An arginine on a β-strand, flanked by a tyrosine and a second arginine, marks this site on the tail terminator from Acinetobacter. The binder is a helical miniprotein of 92 residues. All structures and binding outcomes described here are in silico predictions, not measurements.

Target sequence: MNNLEEDDLFAVLKEIEARLTPFMQEWGVLKIYTPMNVGATSELSQVTPNIQVNYRRMRKTDEKARGRTVALAPQWEVTVVVRHAASQLDATQAFLLGGVLIKKVIKKLIGWQPKSSNEPLSLLNIDHDISKMCLYVTGIFESKTNVTAD

Starting binder: SFTFLLASVLFRLGRRLDEEDADIAKKILRFLAELEAAASGNSTEANREAAREVAADPEKYVRFLRRLLRRTRDEDDREILERAIEEVERAS

This is the structural model for those sequences.
């Protein structure tokens, strides 16, 4: 009931989680983390392979009805996280698994229209980051929503 | 909410936090959640406890937020962290 989630503007985050959840077992993904699971993860304690779904920023794209309606494009980070092999010396294997998993995520999300979005999701960018323990491969997706004045 | 915006920033940055810093981050989020919930009557004991801990030693939590701010280049993330510092400073 009293969680950190905001109202309709962030509903797409939950829809992304729900979209990906049925495929976790097939993909070998052990967990999906969101900001609402605060306290679930430090890098040492996170369960991998996992998917993280996070909000990035809100982009204002347009005004309609003489300023009474604003078109917003929220951006969402969907990150696959794989631990380096036990040795932490074989980043090649982590990149291969990370690449496979992010491709699977992209295939499920591009062109799919969440109920809270006026348009299907689009992919804006793919980034990666590597720490001492994990590879993070992030797809940045964008949805569309309109907000109208009372 | 501001709490959610900070949660998203700390969630991204938390990938590289040790356990002690992750615990500090959680307490800041609970403190902010308490501020929001207390106005609407939705307070919890866990959040009230975190708020008391932040109020008892706000400089500990500000130092953490300033460490993150120094490592953060994204202007939107920096603005969120700066506002969080202001909220913690008001806790005393």
């Amino acid at each position: 009931m009293n969680n950190l989630e905001e109202d309709d503007l962030f509903a797409v985050l939950k829809e992304i989680e729900a979209r990906l959840t049925p495929f976790m077992q097939e993909w070998g993904v052990l967990k999906i983390y969101t900001p609402m699971n605060v306290g679930a993860t430090s890098e040492l304690s996170q369960v991998t392979p996992n998917i993280q779904v996070n909000y990035r920023r809100m982009r204002k794209t347009d005004e309609k009805a003489r300023g009474r309606t604003v078109a917003l494009a929220p951006q969402w980070e969907v990150t696959v996280v794989v631990r380096h092999a036990a040795s932490q010396l074989d980043a090649t294997q982590a990149f291969l698994l990370g690449g496979v998993l992010i491709k699977k995520v992209i295939k499920k999300l591009i062109g799919w229209q969440p109920k809270s979005s006026n348009e299907p999701l689009s992919l804006l960018n793919i980034d990666h980051d590597i720490s001492k323990m994990c590879l993070y491969v992030t797809g940045i997706f964008e949805s569309k929503t309109n907000v109208t004045a009372d | 909410s501001f709490t959610f915006l900070l949660a998203s920033v700390l969630f991204r940055l938390g990938r590289r936090l040790d356990e002690e810093d992750a615990d500090i981050a959680k307490k800041i989020l609970r403190f902010l959640a308490e501020l929001e919930a207390a106005a609407s009557g939705n307070s919890t004991e866990a959040n009230r406890e975190a708020a008391r801990e932040v109020a008892a030693d706000p400089e500990k939590y500000v130092r953490f937020l300033r460490r993150l701010l120094r490592r953060t280049r994204d202007e939107d993330d920096r603005e969120i962290l700066e506002r969080a510092i202001e909220e913690v400073e008001r806790a005393s």

The binder's first helix lies across the target's strands, while its Asp74, Asp76 and Asp77 face the target's Arg56 and Arg57. Each candidate is compared with the parent sequence, the best design up to that point. Substitutions are always in the binder.

## Positions 7 and 15

Glycine in place of Ala7, with phenylalanine in place of Arg15, is expected to weaken the complex. Position 7 only grazes the target's Pro35 either way. Phe15 packs against the target's Tyr33, Gln46 and Gln52, but gives up the arginine's hydrogen bonds to Gln52 and Thr79. Either that loss or glycine's poor helix propensity could be responsible.

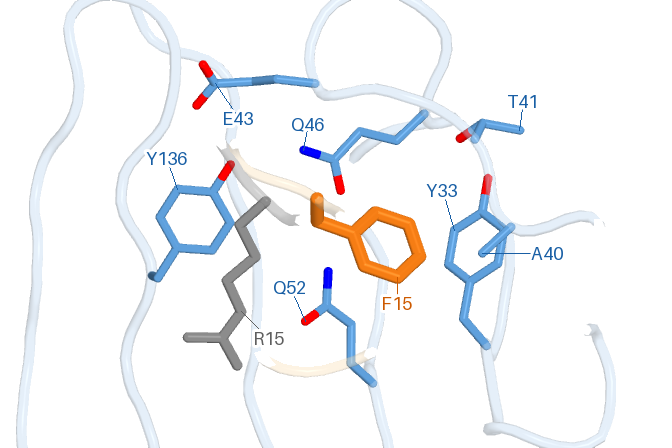
Phenylalanine (orange, new) in place of Arg15 (gray, old), with target residues in blue, including Tyr33, Gln46, Gln52 and Tyr136. Here and below, any dashes link polar atoms that lie close in one sampled model; the text goes by what most predictions agree on, which may be fewer bonds.

## Position 1

In silico, tyrosine in place of Ser1 should lower affinity. The terminal serine has no lasting contact, whereas the tyrosine reaches the target's Phe10. Meanwhile, the binder's Arg15 loses its hydrogen bond to the target's Gln52, so the added packing may come at a cost farther along the helix.

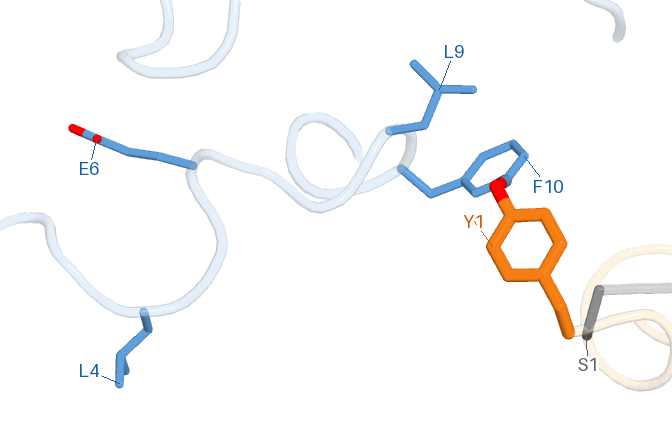
Tyrosine in place of Ser1, with the target's Leu4, Glu6, Leu9 and Phe10.

## Positions 11 and 12

With valine in place of Phe11 and phenylalanine in place of Arg12, the predicted hold is far looser. In the parent sequence, Phe11 covers the target's Tyr33, Thr34, Pro35, Gln52 and Asn54, and Arg12 forms a salt bridge with its Glu77. The candidate cannot be placed reliably, perhaps because neighbouring anchors on the first helix are altered together.

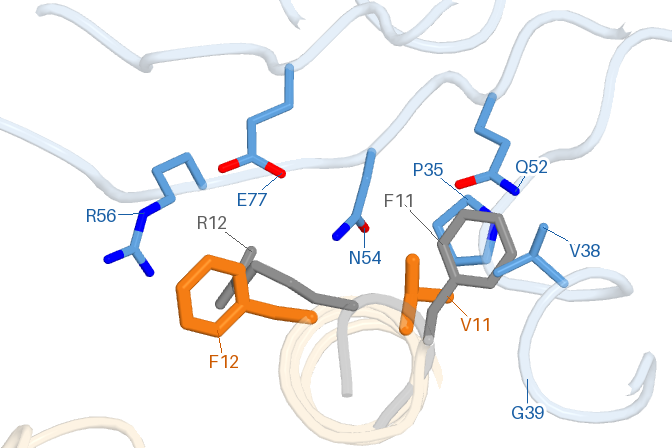
Valine in place of Phe11 and phenylalanine in place of Arg12, with the target's Pro35, Gln52, Asn54, Arg56 and Glu77.

## Positions 1 and 12

Arginine in place of Ser1, with tyrosine in place of Arg12, signals a possible large loss of affinity in the model. Again no dependable arrangement emerges. Since Ser1 has no stable partner, suspicion falls on position 12, where tyrosine cannot supply a positive charge to the target's Glu77.

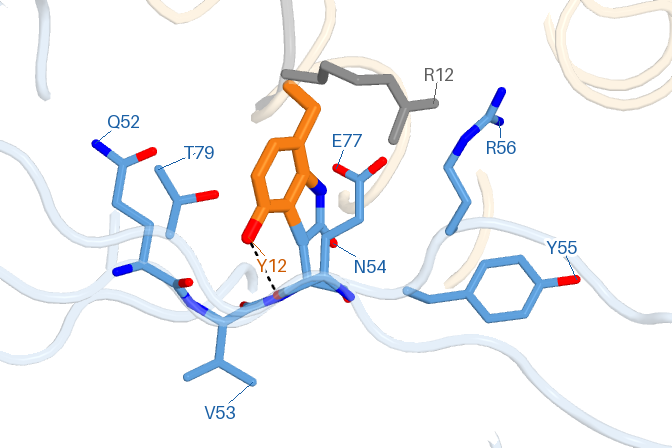
Tyrosine in place of Arg12, with the target's Asn54, Tyr55, Arg56 and Glu77.

## Position 89

The candidate with arginine in place of Glu89 behaves in the model much like the parent sequence. Neither side chain engages the target from this position on the fifth helix, which probably explains why a charge reversal matters so little. The substitution is not kept.

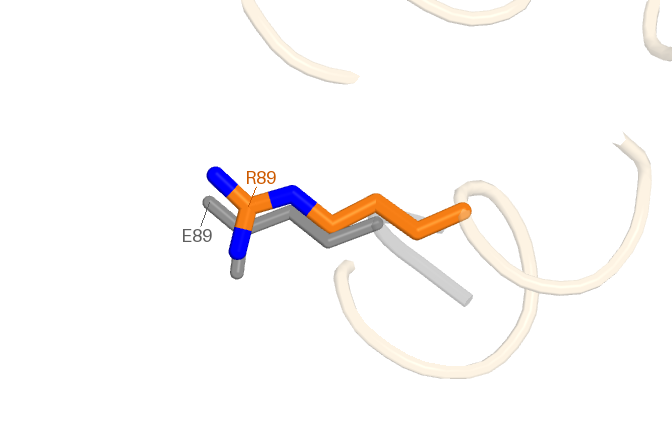
Arginine in place of Glu89, with no target residue near enough to draw.

## Position 13

Asparagine in place of Leu13 is expected to strengthen the complex, and this candidate becomes the parent sequence. Neither residue makes a persistent contact with the target, so the contacts do not explain the gain. In the new parent, Arg12 also hydrogen bonds to the backbone of the target's Tyr55, and Arg15 forms a salt bridge with the target's Asp129.

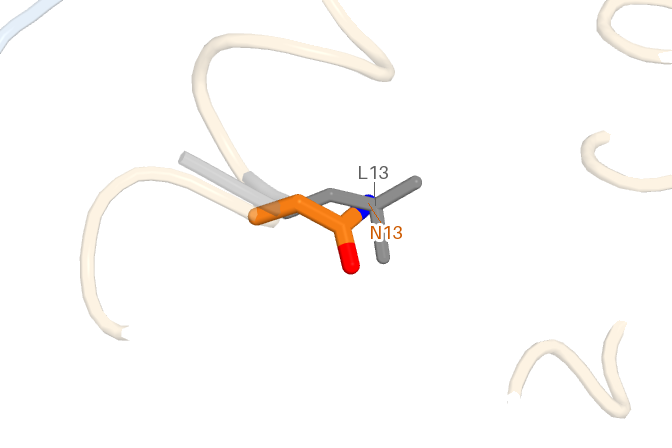
Asparagine in place of Leu13, with no target residue within drawing distance.

## Positions 12 and 19

Computationally, glutamine in place of Arg12 and asparagine in place of Glu19 should lower affinity sharply. Gln12 only brushes the target's Asn54 and Glu77, losing the salt bridge and the backbone hydrogen bond, and the binder's Asp77 parts from the target's Arg56. Asn19 gains a hydrogen bond to the target's Ser42 and packing on Leu44. The missing arginine is the likelier cause, suggesting that polarity alone is insufficient at position 12.

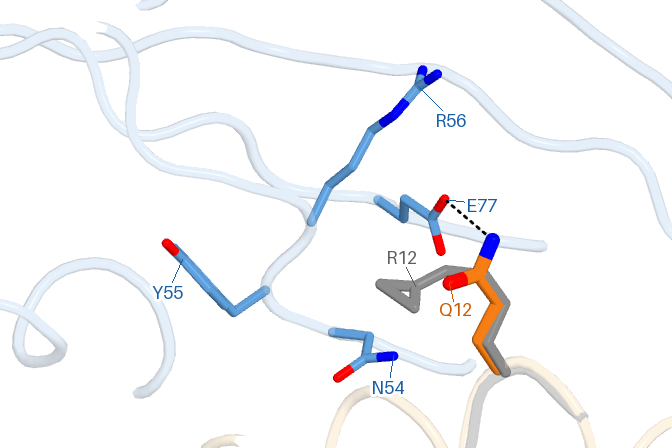
Glutamine in place of Arg12, with the target's Asn54, Tyr55, Arg56 and Glu77.

## Positions 11 and 15

Lysine in place of Phe11, with histidine in place of Arg15, greatly loosens the modelled hold. Lys11 retains the target's Thr34 and Pro35 and bonds to the Gly39 backbone, but leaves Tyr33, Gln52 and Asn54. His15 still packs on the target's Tyr136, although a hydrogen bond replaces the salt bridge to Asp129. Both reduced packing and weaker charge pairing may contribute.

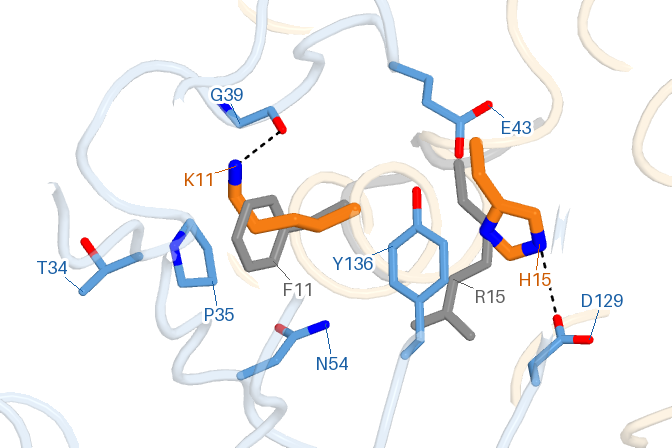
Lysine in place of Phe11 and histidine in place of Arg15, with the target's Thr34, Pro35, Gly39, Asp129 and Tyr136.

## Positions 5 and 11

For methionine in place of Leu5 and asparagine in place of Phe11, the prediction flags a possible loss of affinity. Met5 rests on the target's Tyr55 as leucine does. Asn11 trades the ring's broad packing for a hydrogen bond to the target's Asn54, probably poor compensation for the surface left uncovered.

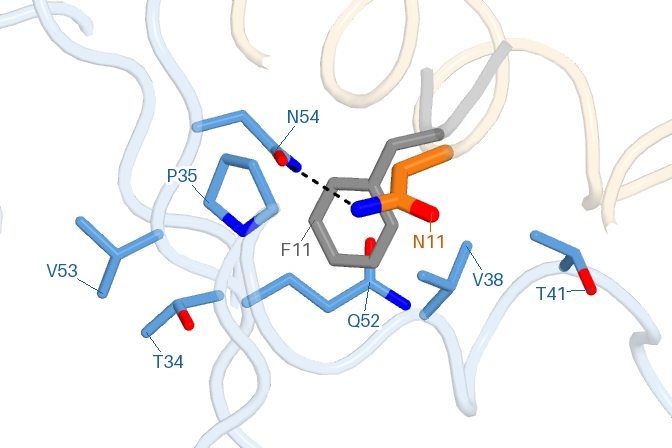
Asparagine in place of Phe11, with the target's Thr34, Pro35, Gln52 and Asn54.

## Positions 11 and 18

Tyrosine in place of Phe11 and asparagine in place of Asp18 yield a severely compromised binder in the model. Tyr11 preserves the packing and adds a hydrogen bond to the backbone of the target's Tyr33, while position 18 still only skims Ser42. However, the target's Arg56 loses its packing with the binder's Arg12 and its salt bridge with Asp77. Accommodating the hydroxyl may shift the binder, though removal of the loop's charge could also matter.

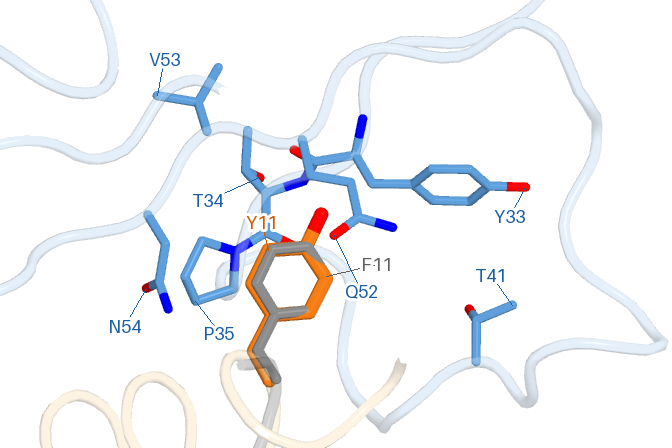
Tyrosine in place of Phe11, with the target's Tyr33, Thr34, Pro35, Gln52 and Asn54.

## Positions 7 and 74

Valine in place of Ala7, with asparagine in place of Asp74, is expected to weaken the complex greatly. No trustworthy placement is found. Asp74 in the parent sequence pairs with the target's Arg56 and Arg57, salt bridges that a neutral amide cannot form. Branched valine might also crowd the target's Pro35, and the two effects cannot be separated.

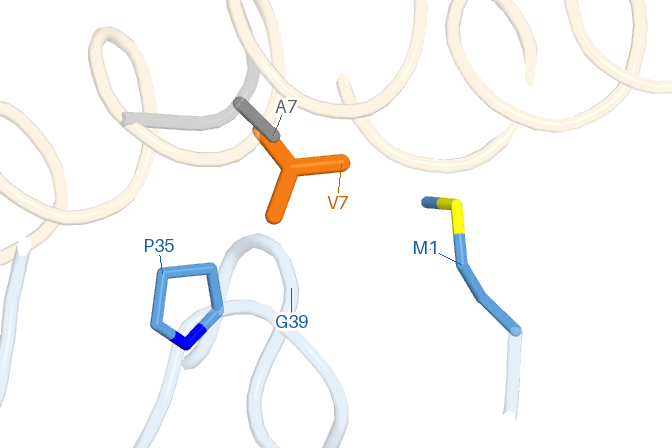
Valine in place of Ala7, with the target's Met1, Pro35 and Gly39.

## Positions 17 and 37

In silico, tyrosine in place of Leu17 and glycine in place of Ala37 should raise affinity, and both pass into the parent sequence. Leu17 lightly touches the target's Ser42 and Glu43; tyrosine extends that contact to Ala40 and Thr41, and the binder's Ala22 settles against Thr41. Position 37 stays clear of the target. A better fit along this target loop is plausible, but neither substitution is tested alone.

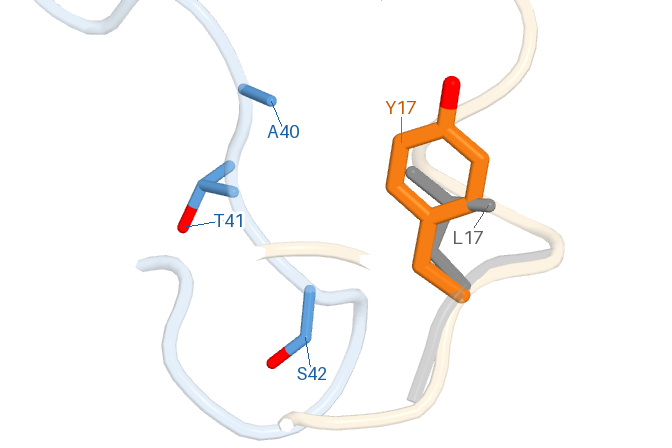
Tyrosine in place of Leu17, with the target's Ala40, Thr41 and Ser42.

## Positions 4 and 17

With tyrosine in place of Phe4 and arginine in place of Tyr17, the computed hold is much looser. Phe4 sits among the target's Phe10, Leu13, Met36 and Tyr55, whereas Tyr4 loses Leu13 and Tyr55, perhaps because its hydroxyl is ill suited to this nonpolar patch. Arg17 withdraws from the target's Ala40 and Thr41, and the binder's Asp74 loses its salt bridge to Arg56.

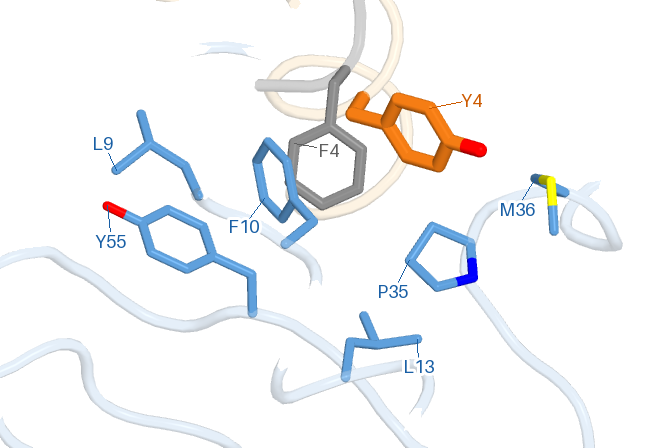
Tyrosine in place of Phe4, with the target's Phe10, Leu13, Met36 and Tyr55.

## Positions 8 and 12

Phenylalanine in place of Ser8, with asparagine in place of Arg12, points to a possible steep fall in predicted affinity. The model finds no convincing complex. Ser8 lies close against the target's Tyr55 and makes a backbone hydrogen bond with Asn54, probably leaving little room for a ring. Asn12, for its part, cannot form the salt bridge to the target's Glu77.

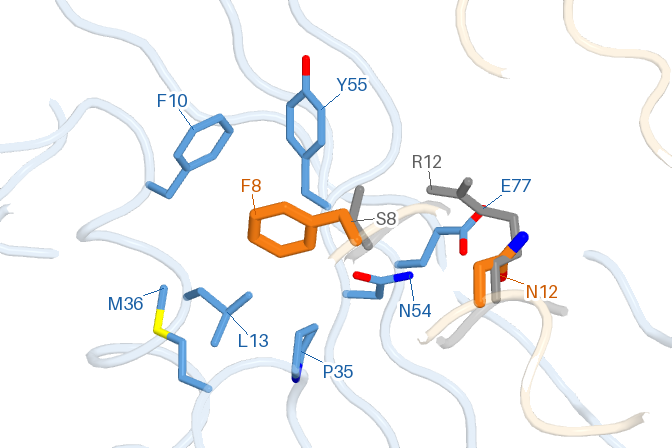
Phenylalanine in place of Ser8 and asparagine in place of Arg12, with the target's Pro35, Asn54, Tyr55 and Glu77.

## Positions 26 and 77

The candidate with valine in place of Lys26 and asparagine in place of Asp77 is predicted to bind about as well as the parent sequence, which is retained. Val26 exchanges packing on the target's Ala40 for glancing contact with Val38 and Gly39, and Asn77 loses the salt bridge to Arg56. That bridge appears dispensable, unless new packing, such as the binder's Leu29 on the target's Val38, offsets it.

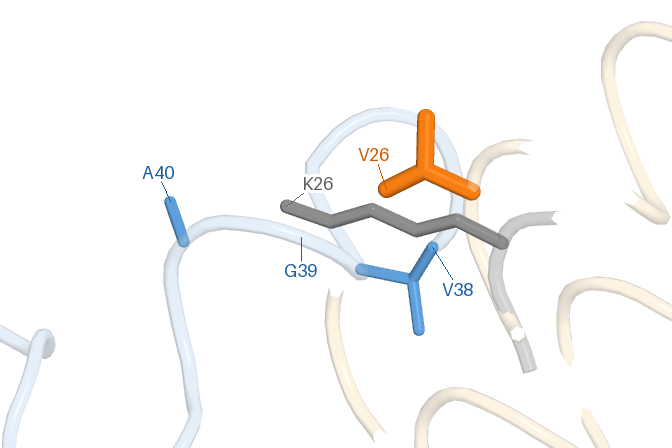
Valine in place of Lys26, with the target's Val38, Gly39 and Ala40.

## Positions 8 and 14

Asparagine in place of Ser8, with alanine in place of Gly14, is expected to weaken the complex. Both add contacts: Asn8 packs on the target's Pro35 and Asn54 and bonds to the Tyr55 backbone, while Ala14 meets Thr41. Yet the binder's Arg12 loses its salt bridge to the target's Glu77. The larger side chains may nudge the helix out of position.

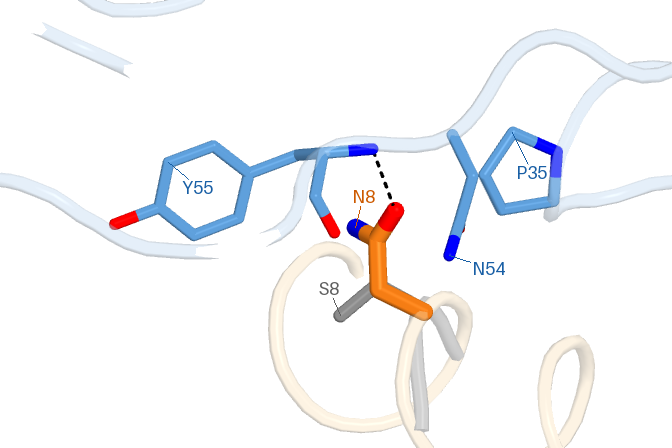
Asparagine in place of Ser8, with the target's Pro35, Asn54 and Tyr55.

## Positions 11 and 89

In silico, leucine in place of Phe11 and arginine in place of Glu89 should raise affinity, and both are kept. Leu11 retains the target's Thr34, Pro35, Gln52 and Asn54 while releasing Tyr33 and Val38, and the binder's Ala7 now packs on Pro35. Arg89 makes no steady contact and had little effect alone in an earlier parent, so leucine is the probable source of the gain. It stays nonpolar and may let the helix sit more snugly.

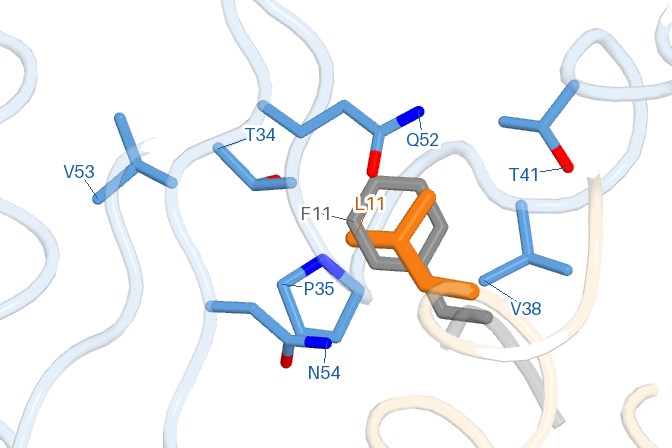
Leucine in place of Phe11, with the target's Thr34, Pro35, Gln52 and Asn54.

## What the target favors

This last candidate is the best overall, with a confidently modelled interface and far stronger predicted binding than the starting design. It carries Leu11, Asn13, Tyr17, Gly37 and Arg89.

Final binder: SFTFLLASVLLRNGRRYDEEDADIAKKILRFLAELEGAASGNSTEANREAAREVAADPEKYVRFLRRLLRRTRDEDDREILERAIEEVRRAS

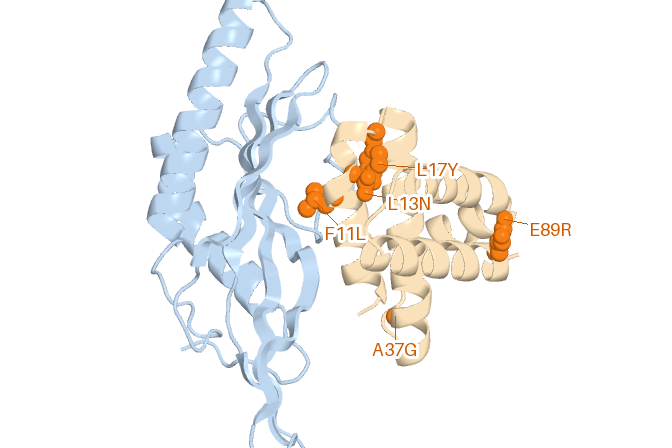
The final complex, with the target pale blue, the binder pale orange and side chains that differ from the start as orange spheres.

The predictions favor an interface carried by the first helix, although paired substitutions leave most individual preferences inferred. The binder's Phe4 fills the nonpolar patch around the target's Phe10, Leu13 and Met36, and Leu5 rests on Tyr55. Small residues suit binder positions 7 and 8. Position 11 favors a nonpolar side chain, leucine above the others tried, against the target's Thr34, Pro35, Gln52 and Asn54.

The predictions also favor complementary charges: the binder's Arg12 with the target's Glu77, Arg15 with Asp129, and Asp74 with Arg56 and Arg57. The binder's Asp77 seems less essential, and Asp76, which pairs with Arg57, is untested. Tyr17 is favored beside the target's Ser42, and Asn13 for reasons the contacts do not reveal.

The changes to avoid, by these predictions, are replacing Arg12 or Arg15, neutralizing Asp74, enlarging Ser8, and introducing polar groups at positions 4 or 11. Added contacts seem to offer little when they come at the expense of these anchors.